The target is a DUF1439 domain-containing protein from Shewanella, and the sequence shown may be just one domain of it. The binding site combines two helices with a neighbouring strand and loops, mixing aromatic side chains with charged ones.

Target: MKQLTLLGLMMLLLTACVSQYSISERQLTNYLNEEMHFEVKEGNRFFGIEMKINDVKVKLGHKADTMAIAANSQIKVANPLMPINATTTAEFEAKPWYDTNQHSLYLRELKLVKLTSSPKDLEQAMGQAAPQVMRFITHFLETQPVYVLDTQEGNQALLAEMTKRIEVVPGKINLIFKD

Starting binder, a nanobody: QVQLVESGGGLVQAGGSLRLSCAVSGRTHFIFLSGWFRQAPGKEREFVAGINLFNGKTYVADSAKGRFTISRDNAKNSVYLQMDSLKPEDTALYYCAASRILRMTGYFREDDFAYWGQGTQVTVSS

Backbone model:
Amino acid sequence: MKQLTLLGLMMLLLTACVSQYSISERQLTNYLNEEMHFEVKEGNRFFGIEMKINDVKVKLGHKADTMAIAANSQIKVANPLMPINATTTAEFEAKPWYDTNQHSLYLRELKLVKLTSSPKDLEQAMGQAAPQVMRFITHFLETQPVYVLDTQEGNQALLAEMTKRIEVVPGKINLIFKD
Amino acid sequence: QVQLVESGGGLVQAGGSLRLSCAVSGRTHFIFLSGWFRQAPGKEREFVAGINLFNGKTYVADSAKGRFTISRDNAKNSVYLQMDSLKPEDTALYYCAASRILRMTGYFREDDFAYWGQGTQVTVSS
């Protein structure tokens, strides 16, 4: 009885320590929603585009080594004849990777897999420009970290140094200390 | 939380040079614009020079073109303003500023900048 209780407590402690070696969907979603406070503004008041990210949601491991991101955005297109103000949901897929020098997660192979808007004619109105805009956005986003290990806290700093790569499994990203 | 700390200001004779530095610290992700503004006594704060940190393009106000150069060092999270051929009318408090607005074409508005340093004094004597 006492040895089984002590073994159970040891297993609970080991489970708690192991949880510090991963990044959950919730942690990643919260990080992105706290850190993605930016706007895109191009053109002028007569011909221009403004985009603001409202929120994002993350899913991990739906496919091998894959992170899915759903971003809800407001897009305003200035045009003297037909201004457009749309709410959009963009669904991306990417393969996250760890930069050992910057102690950060980045995305590669980022691609748009679904785009919906209200009004729906935003996609039609963008026409031939939409693929070019999407290439720009995906290239830009691949240059930005999507998670940074906080090196100001001692145990996070050690974790950042020890991590050599990552592994995406359903619901979380595991930090791997060996090549 | 983004902090900006300017340095490199001082007193210089007309025709001289100074290099201002702006060290950027804190949560610096998605900072896309950085720039320098200045405020002379009794005047409104005005744009001096800016850099788009995403594409590296720089912009310099007409009053400073040919004399001031803005640059960056990503490894040090720093932005620099090289000021050459200084004139007495360049005397002002110089502020570093940063923005999370991504803009690929360049007109830098003061209202686009959410983060500001405390300023560094530049005084140009005749």

All structures and binding changes here come from computation, and none is confirmed by measurement. Numbering runs sequentially along each chain, with no antibody scheme. Every swap is in the nanobody, and the residues it is said to touch are the target's. Each candidate is built on and compared with the current lead, initially the starting binder.

## Candidate 1: positions 100 and 101

Q: In the binder's CDR3 loop, Arg100 rests against the target's His37 and Phe38 and hydrogen-bonds to Glu39, backbone to backbone. Ile101 touches Lys41. Would you expect p.Arg100Tyr + p.Ile101Tyr to destabilise the complex?

A: Yes, it is predicted to be far less stable. No reliable binding pose emerges. Adjacent rings may crowd this stretch, though neither swap can be singled out.

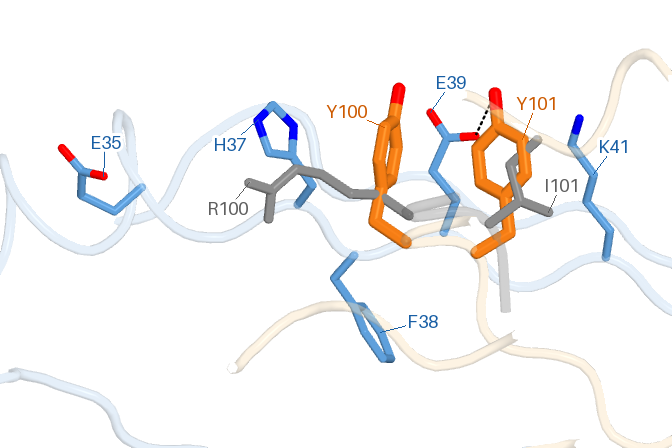
Close-up of p.Arg100Tyr + p.Ile101Tyr near target His37, Phe38, Glu39 and Lys41, with old side chains gray, new ones orange and target residues blue. The close-ups each come from a single predicted structure, whose polar contacts are dashed; the text follows the consensus of the predictions, so the two can differ.

## Candidate 2: positions 101 and 107

Q: Ile101 meets Lys41, while Tyr107, also in CDR3, has no consistent target contact. Is p.Ile101Pro + p.Tyr107Lys a gain, a loss or a wash?

A: A large predicted loss, with no dependable pose. Proline restricts the backbone and could disturb its neighbours' hydrogen bonds, but the lysine may also contribute.

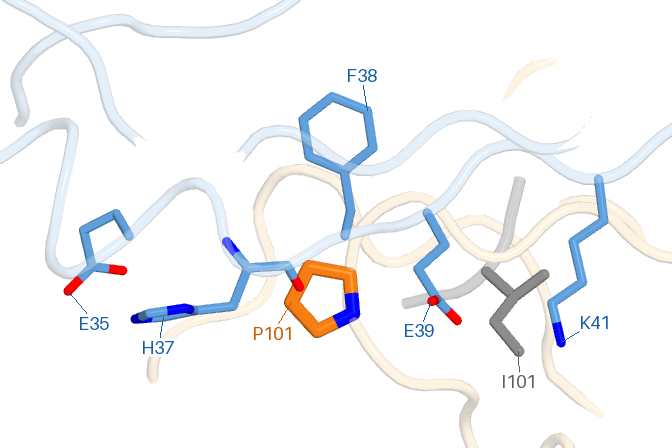
The p.Ile101Pro swap, overlaid on the lead's pose, near target Glu39 and Lys41.

## Candidate 3: positions 27, 30 and 105

Q: In CDR1, Arg27 forms a salt bridge with Glu35, and Phe30 nestles among Glu35, Met36, Phe38, Phe140 and Gln144. CDR3's Thr105 hydrogen-bonds to Glu42. Does p.Arg27Glu + p.Phe30Val + p.Thr105Tyr undermine what the current lead does well?

A: Yes, severely, in the prediction, and the pose becomes uncertain. Charge repulsion at Glu35, a missing ring at 30 and extra bulk at 105 are all plausible causes.

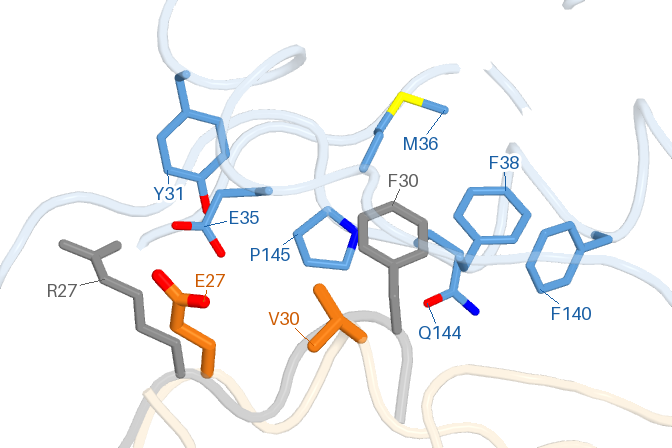
The p.Arg27Glu and p.Phe30Val swaps, overlaid on the lead's pose, near target Glu35, Met36, Phe38 and Phe140.

## Candidate 4: position 101

Q: Ile101 lies against the target's Lys41. Would p.Ile101Glu make the binder bind any differently?

A: Yes, it is expected to bind much more weakly, with no trustworthy pose. A salt bridge to Lys41 looks tempting, but the target's Glu39 is also close and may repel the acid.

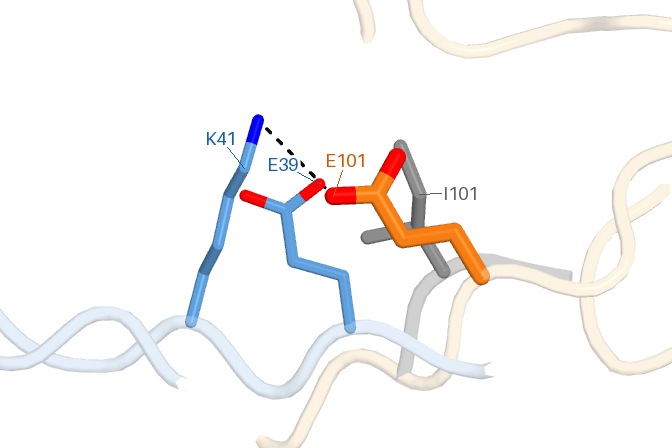
The p.Ile101Glu swap beside target Glu39 and Lys41.

## Candidate 5: position 101

Q: What would you expect from p.Ile101Gln, which puts a neutral amide in that same spot by Lys41?

A: Expect weaker binding, though the drop is smaller than with glutamate. The pose is again unresolved, so charge is probably only part of the story. Isoleucine's greasy, branched shape may suit the hydrocarbon stem of Lys41.

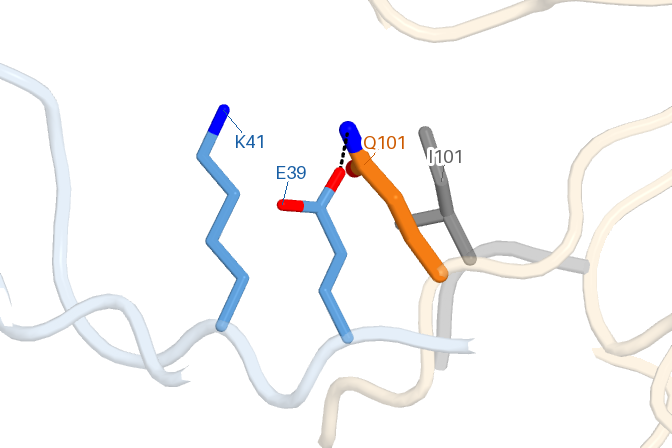
The p.Ile101Gln swap beside target Glu39 and Lys41.

## Candidate 6: position 102

Q: CDR3's Leu102 pairs its backbone with Glu39 and Lys41, while its side chain meets Val40 and Phe136. What does p.Leu102Arg do to binding?

A: Predicted binding becomes far weaker, and no convincing pose remains. Pushing a long, charged side chain into this hydrophobic patch is probably costly.

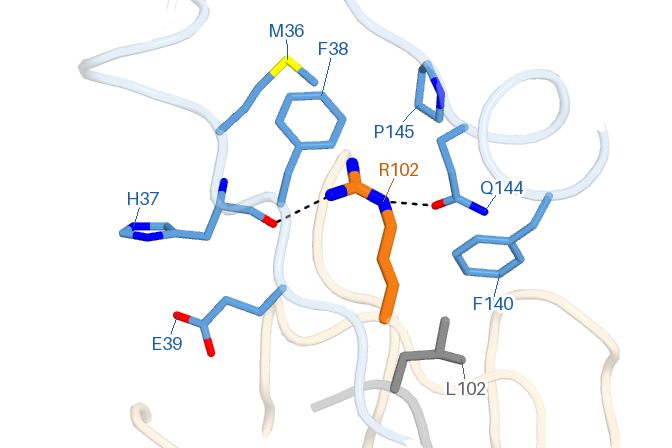
The p.Leu102Arg swap with target Phe38, Glu39 and Phe140.

## Candidate 7: position 32

Q: The binder's Phe32, in CDR1, leans on the target's Phe38 and Phe140. Would you expect p.Phe32Val to destabilise the complex?

A: No, the complex is likely stabilised, and this becomes the current lead. Val32 touches only Phe140, but the binder's Phe30 gains a backbone hydrogen bond to Gln144, and its Met104 reaches Val133. A smaller side chain may let the surrounding loops settle closer.

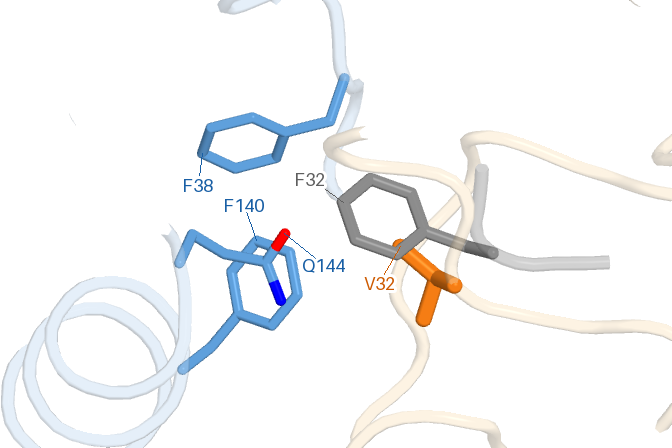
The p.Phe32Val swap with target Phe38, Phe140 and Gln144.

## Candidate 8: positions 30, 54 and 103

Q: Phe30 fills its pocket by Met36 and Phe140. CDR2's Phe54 covers Phe136, His139, Phe140 and Thr143, and CDR3's Arg103 touches Lys41. Is p.Phe30Tyr + p.Phe54Gln + p.Arg103Lys a gain, a loss or a wash?

A: A heavy computed loss. Tyr30 keeps the old contacts and adds a hydrogen bond to Pro145's backbone. However, Gln54 loses Phe136 and His139, Lys103 only grazes the target, and the binder's Arg27 drops a hydrogen bond to Glu34's backbone. Reduced coverage of the helix is one possible explanation.

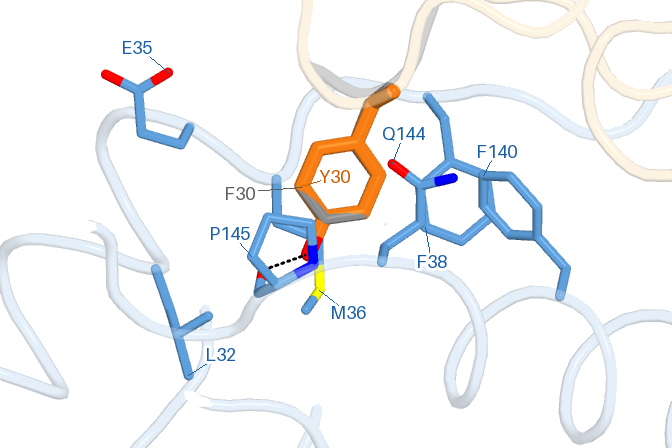
The p.Phe30Tyr swap among target Glu35, Met36, Phe38, Phe140, Gln144 and Pro145.

## Candidate 9: positions 54 and 101

Q: Phe54 spans the target helix from Phe136 to Thr143, and Ile101 meets Lys41. Does p.Phe54Val + p.Ile101Thr undermine the current lead?

A: Yes, predicted binding falls sharply and the pose is unreliable. Valine covers less surface than a ring, and threonine makes 101 more polar. Either could matter.

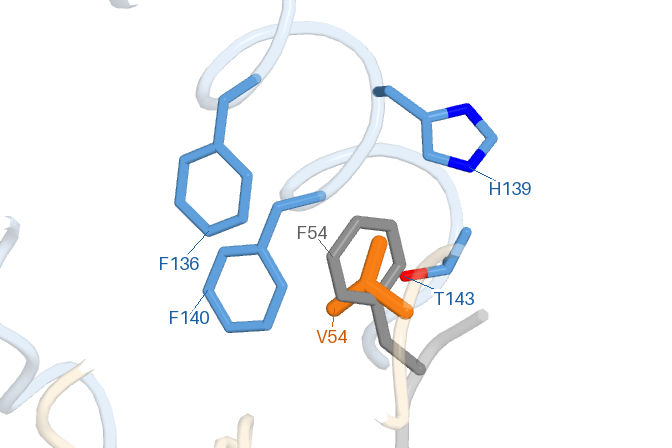
The p.Phe54Val swap facing target Phe136, His139, Phe140 and Thr143.

## Candidate 10: positions 30, 102 and 105

Q: Phe30 and Leu102 both touch the target's Phe140, and Thr105 hydrogen-bonds to Glu42. Would p.Phe30Ser + p.Leu102Phe + p.Thr105Ile change binding?

A: Yes, it is predicted to be much weaker, without a settled pose. The swaps empty a pocket, enlarge a tucked-in side chain and remove a hydroxyl, so the cause is unclear.

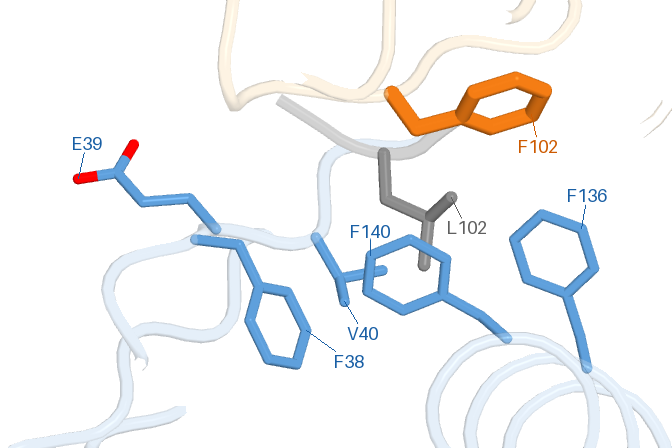
The p.Leu102Phe swap, overlaid on the lead's pose, near target Val40, Phe136 and Phe140.

## Candidate 11: positions 103 and 105

Q: Arg103 rests on Lys41, and Thr105 bonds to Glu42. What would you expect from p.Arg103Asp + p.Thr105Lys?

A: Expect much weaker binding, although the charges look complementary. Asp103 hardly reaches Lys41, and Lys105 bonds to Gly43's backbone instead of Glu42. The binder's Met104 trades its backbone bond to Glu42 for one to Lys41, its Leu102 leaves Phe140, and its Arg27 releases Glu34. The loop seems to shift, at a cost that a new salt bridge from the binder's Asp112 to Lys41 does not repay.

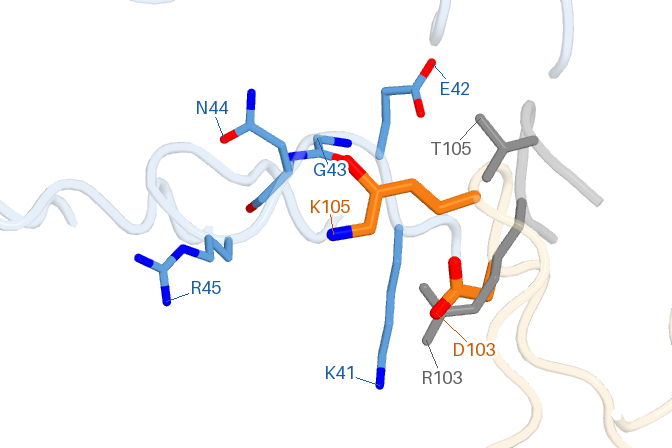
The p.Arg103Asp + p.Thr105Lys swaps along target Lys41, Glu42 and Gly43.

## Candidate 12: position 104

Q: CDR3's Met104 makes a backbone hydrogen bond to Glu42 and touches Glu42, Gln132, Val133 and Phe136. What does p.Met104Leu do to binding?

A: Binding becomes weaker in the model. Leu104 keeps the hydrogen bond and most contacts but loses Gln132. Its shorter reach may matter in this version of the loop.

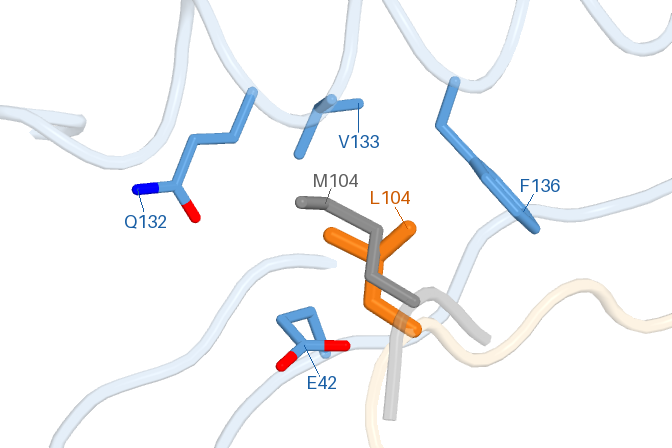
The p.Met104Leu swap with target Glu42, Gln132, Val133 and Phe136.

## Candidate 13: positions 102, 103 and 105

Q: Leu102 sits against Val40, Phe136 and Phe140, Arg103 against Lys41, and Thr105 bonds to Glu42. Would you expect p.Leu102Phe + p.Arg103Tyr + p.Thr105Val to destabilise the complex?

A: Yes, the predicted destabilisation is large, and no pose is credible. Like candidate 10, this combines a ring at 102 with no hydroxyl at 105, so those suspects stay entangled.

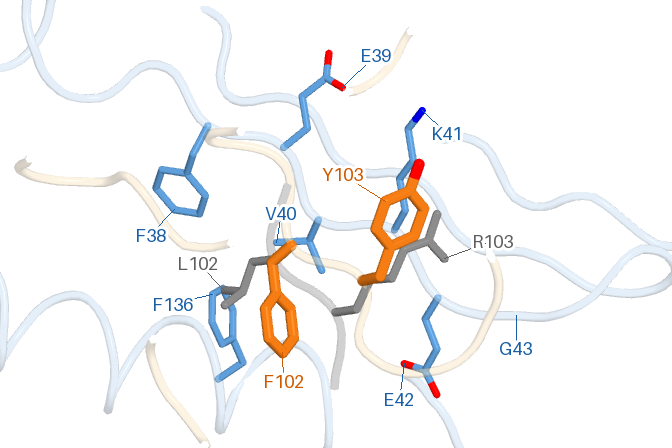
The p.Leu102Phe and p.Arg103Tyr swaps near target Val40, Lys41 and Phe136.

## Candidate 14: positions 30, 100 and 102

Q: Phe30 occupies its pocket, Arg100 lies on His37 and Phe38, and Leu102 reaches Val40, Phe136 and Phe140. Is p.Phe30Tyr + p.Arg100Gln + p.Leu102Val a gain, a loss or a wash?

A: A large predicted loss. Tyr30 again bonds to Pro145's backbone, and Gln100 keeps arginine's contacts. Val102 holds the backbone pairing but exchanges Phe140 for Phe38. The binder's Arg27 loses its bond to Glu34, and its Arg109 approaches the like-charged Lys41. Shallower packing and repulsion may both contribute.

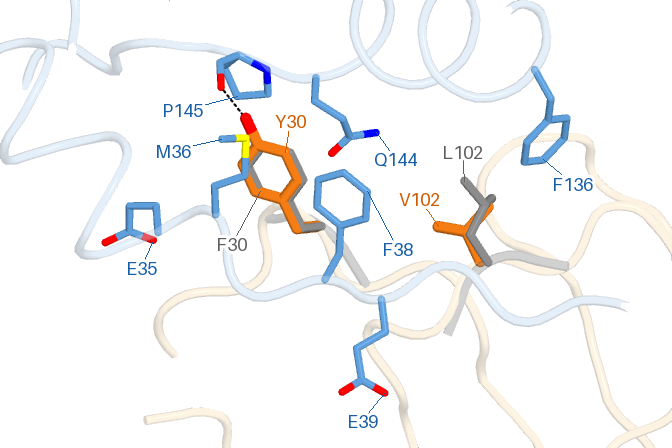
The p.Phe30Tyr and p.Leu102Val swaps with target Met36, Phe38, Phe136 and Pro145.

## Candidate 15: positions 30 and 112

Q: Phe30 is surrounded by Met36, Phe38 and Phe140, whereas CDR3's Asp112 just brushes Lys41. Does p.Phe30Gln + p.Asp112Ile undermine the current lead?

A: Yes, heavily, according to the prediction, and the pose is indeterminate. Every candidate without a ring at 30 has fared this way, which suggests the pocket needs one, though each carries other swaps.

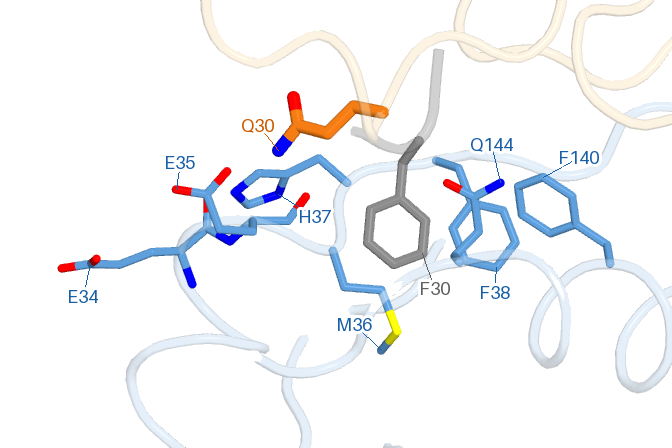
The p.Phe30Gln swap, overlaid on the lead's pose, near target Met36, Phe38, Phe140 and Gln144.

## Candidate 16: positions 101 and 105

Q: Ile101 touches Lys41, and Thr105 hydrogen-bonds to Glu42. Would p.Ile101Val + p.Thr105Ser make the binder bind any differently?

A: Yes, it is expected to bind more strongly, and both swaps join Val32 in the current lead. Val101 still meets Lys41, Ser105 bonds to Glu42 through both side chain and backbone, and the binder's Leu102 gains Phe38. Trimming each residue while keeping its chemistry may improve the fit, though the credit cannot be divided.

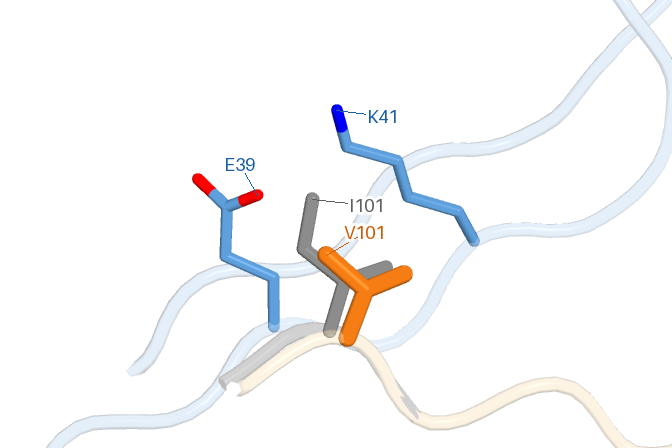
The p.Ile101Val swap beside target Glu39 and Lys41.

## Candidate 17: position 104

Q: In the updated lead, Met104 touches Gln132, Val133 and Phe136 and keeps its backbone bond to Glu42. What would you expect from p.Met104Leu now?

A: Expect roughly unchanged binding, so the lead stays. Leu104 retains Glu42, Gln132 and Phe136 but loses Val133, and the binder's Leu102 leaves Phe38. The contacts do not clearly explain the difference from candidate 12, but the swap's cost appears to depend on its neighbours.

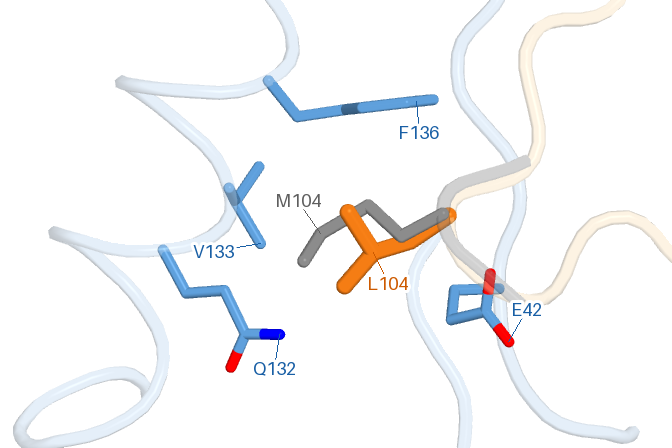
The p.Met104Leu swap with target Glu42, Gln132, Val133 and Phe136.

## Candidate 18: positions 30, 104 and 108

Q: Phe30 sits in its pocket, Met104 lies by Gln132, Val133 and Phe136, and CDR3's Phe108 has no lasting target contact. What does p.Phe30Tyr + p.Met104Leu + p.Phe108Tyr do to binding?

A: Predicted binding becomes stronger, and all three swaps are kept. Tyr30 adds its hydrogen bond to Pro145's backbone. Leu104 keeps only Phe136 and the bond to Glu42, Tyr108 makes no steady contact, and the binder's His29 loses Val148. Tyrosine's new bond is a plausible contributor, but that swap is never tested alone, and it also appears in two much weaker candidates.

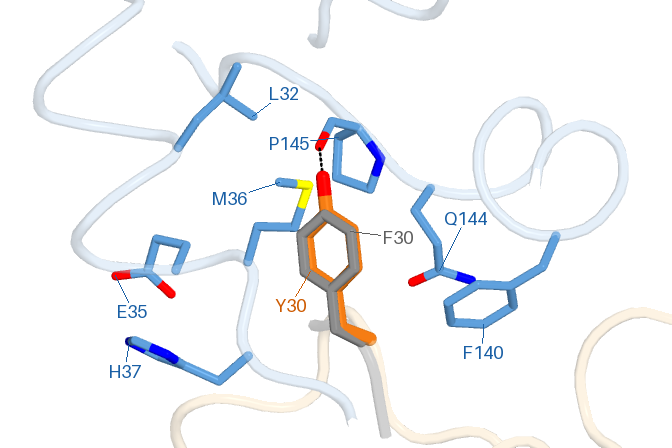
The p.Phe30Tyr swap among target Glu35, Met36, Phe140, Gln144 and Pro145.

## What this target wants

The best design overall is candidate 18, carrying p.Phe30Tyr + p.Phe32Val + p.Ile101Val + p.Met104Leu + p.Thr105Ser + p.Phe108Tyr. It is predicted to bind far better than the start, with a confidently modelled interface.

Final binder: QVQLVESGGGLVQAGGSLRLSCAVSGRTHYIVLSGWFRQAPGKEREFVAGINLFNGKTYVADSAKGRFTISRDNAKNSVYLQMDSLKPEDTALYYCAASRVLRLSGYYREDDFAYWGQGTQVTVSS

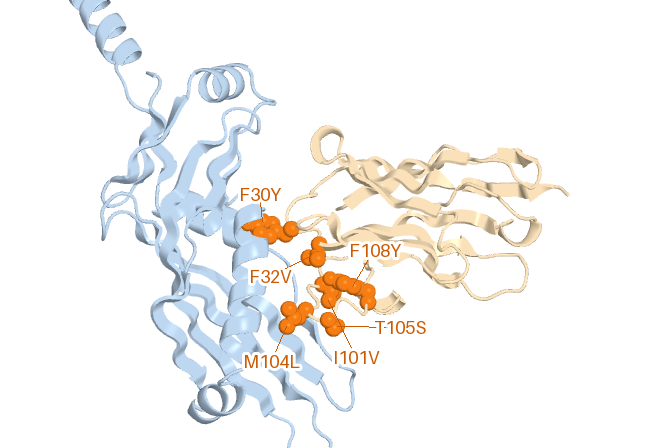
The final complex, with the target pale blue, the binder pale orange and side chains that differ from the start as orange spheres.

The predictions favor a binder that covers the target's Phe38, Phe136 and Phe140 while running CDR3's backbone along Glu39 to Glu42. For the hydrophobic patch, that means an aromatic ring at binder position 30, a smaller valine at 32, phenylalanine at 54 and leucine at 102. Along the strand, they favor a compact hydrophobic residue at 101 and a small hydroxyl at 105, while 104 takes methionine or, in the right setting, leucine. The best design also keeps Arg27 paired with the target's Glu35, along with Arg100 and Arg103.

The clearest things to avoid are glutamate or glutamine at 101 and arginine at 102, each predicted to weaken binding on its own. Removing the rings at 30 or 54 and adding bulk within 100 to 105 also look risky, though that evidence comes from combined swaps. Simply placing opposite charges beside the target's Lys41 and Glu42 brings no predicted benefit here.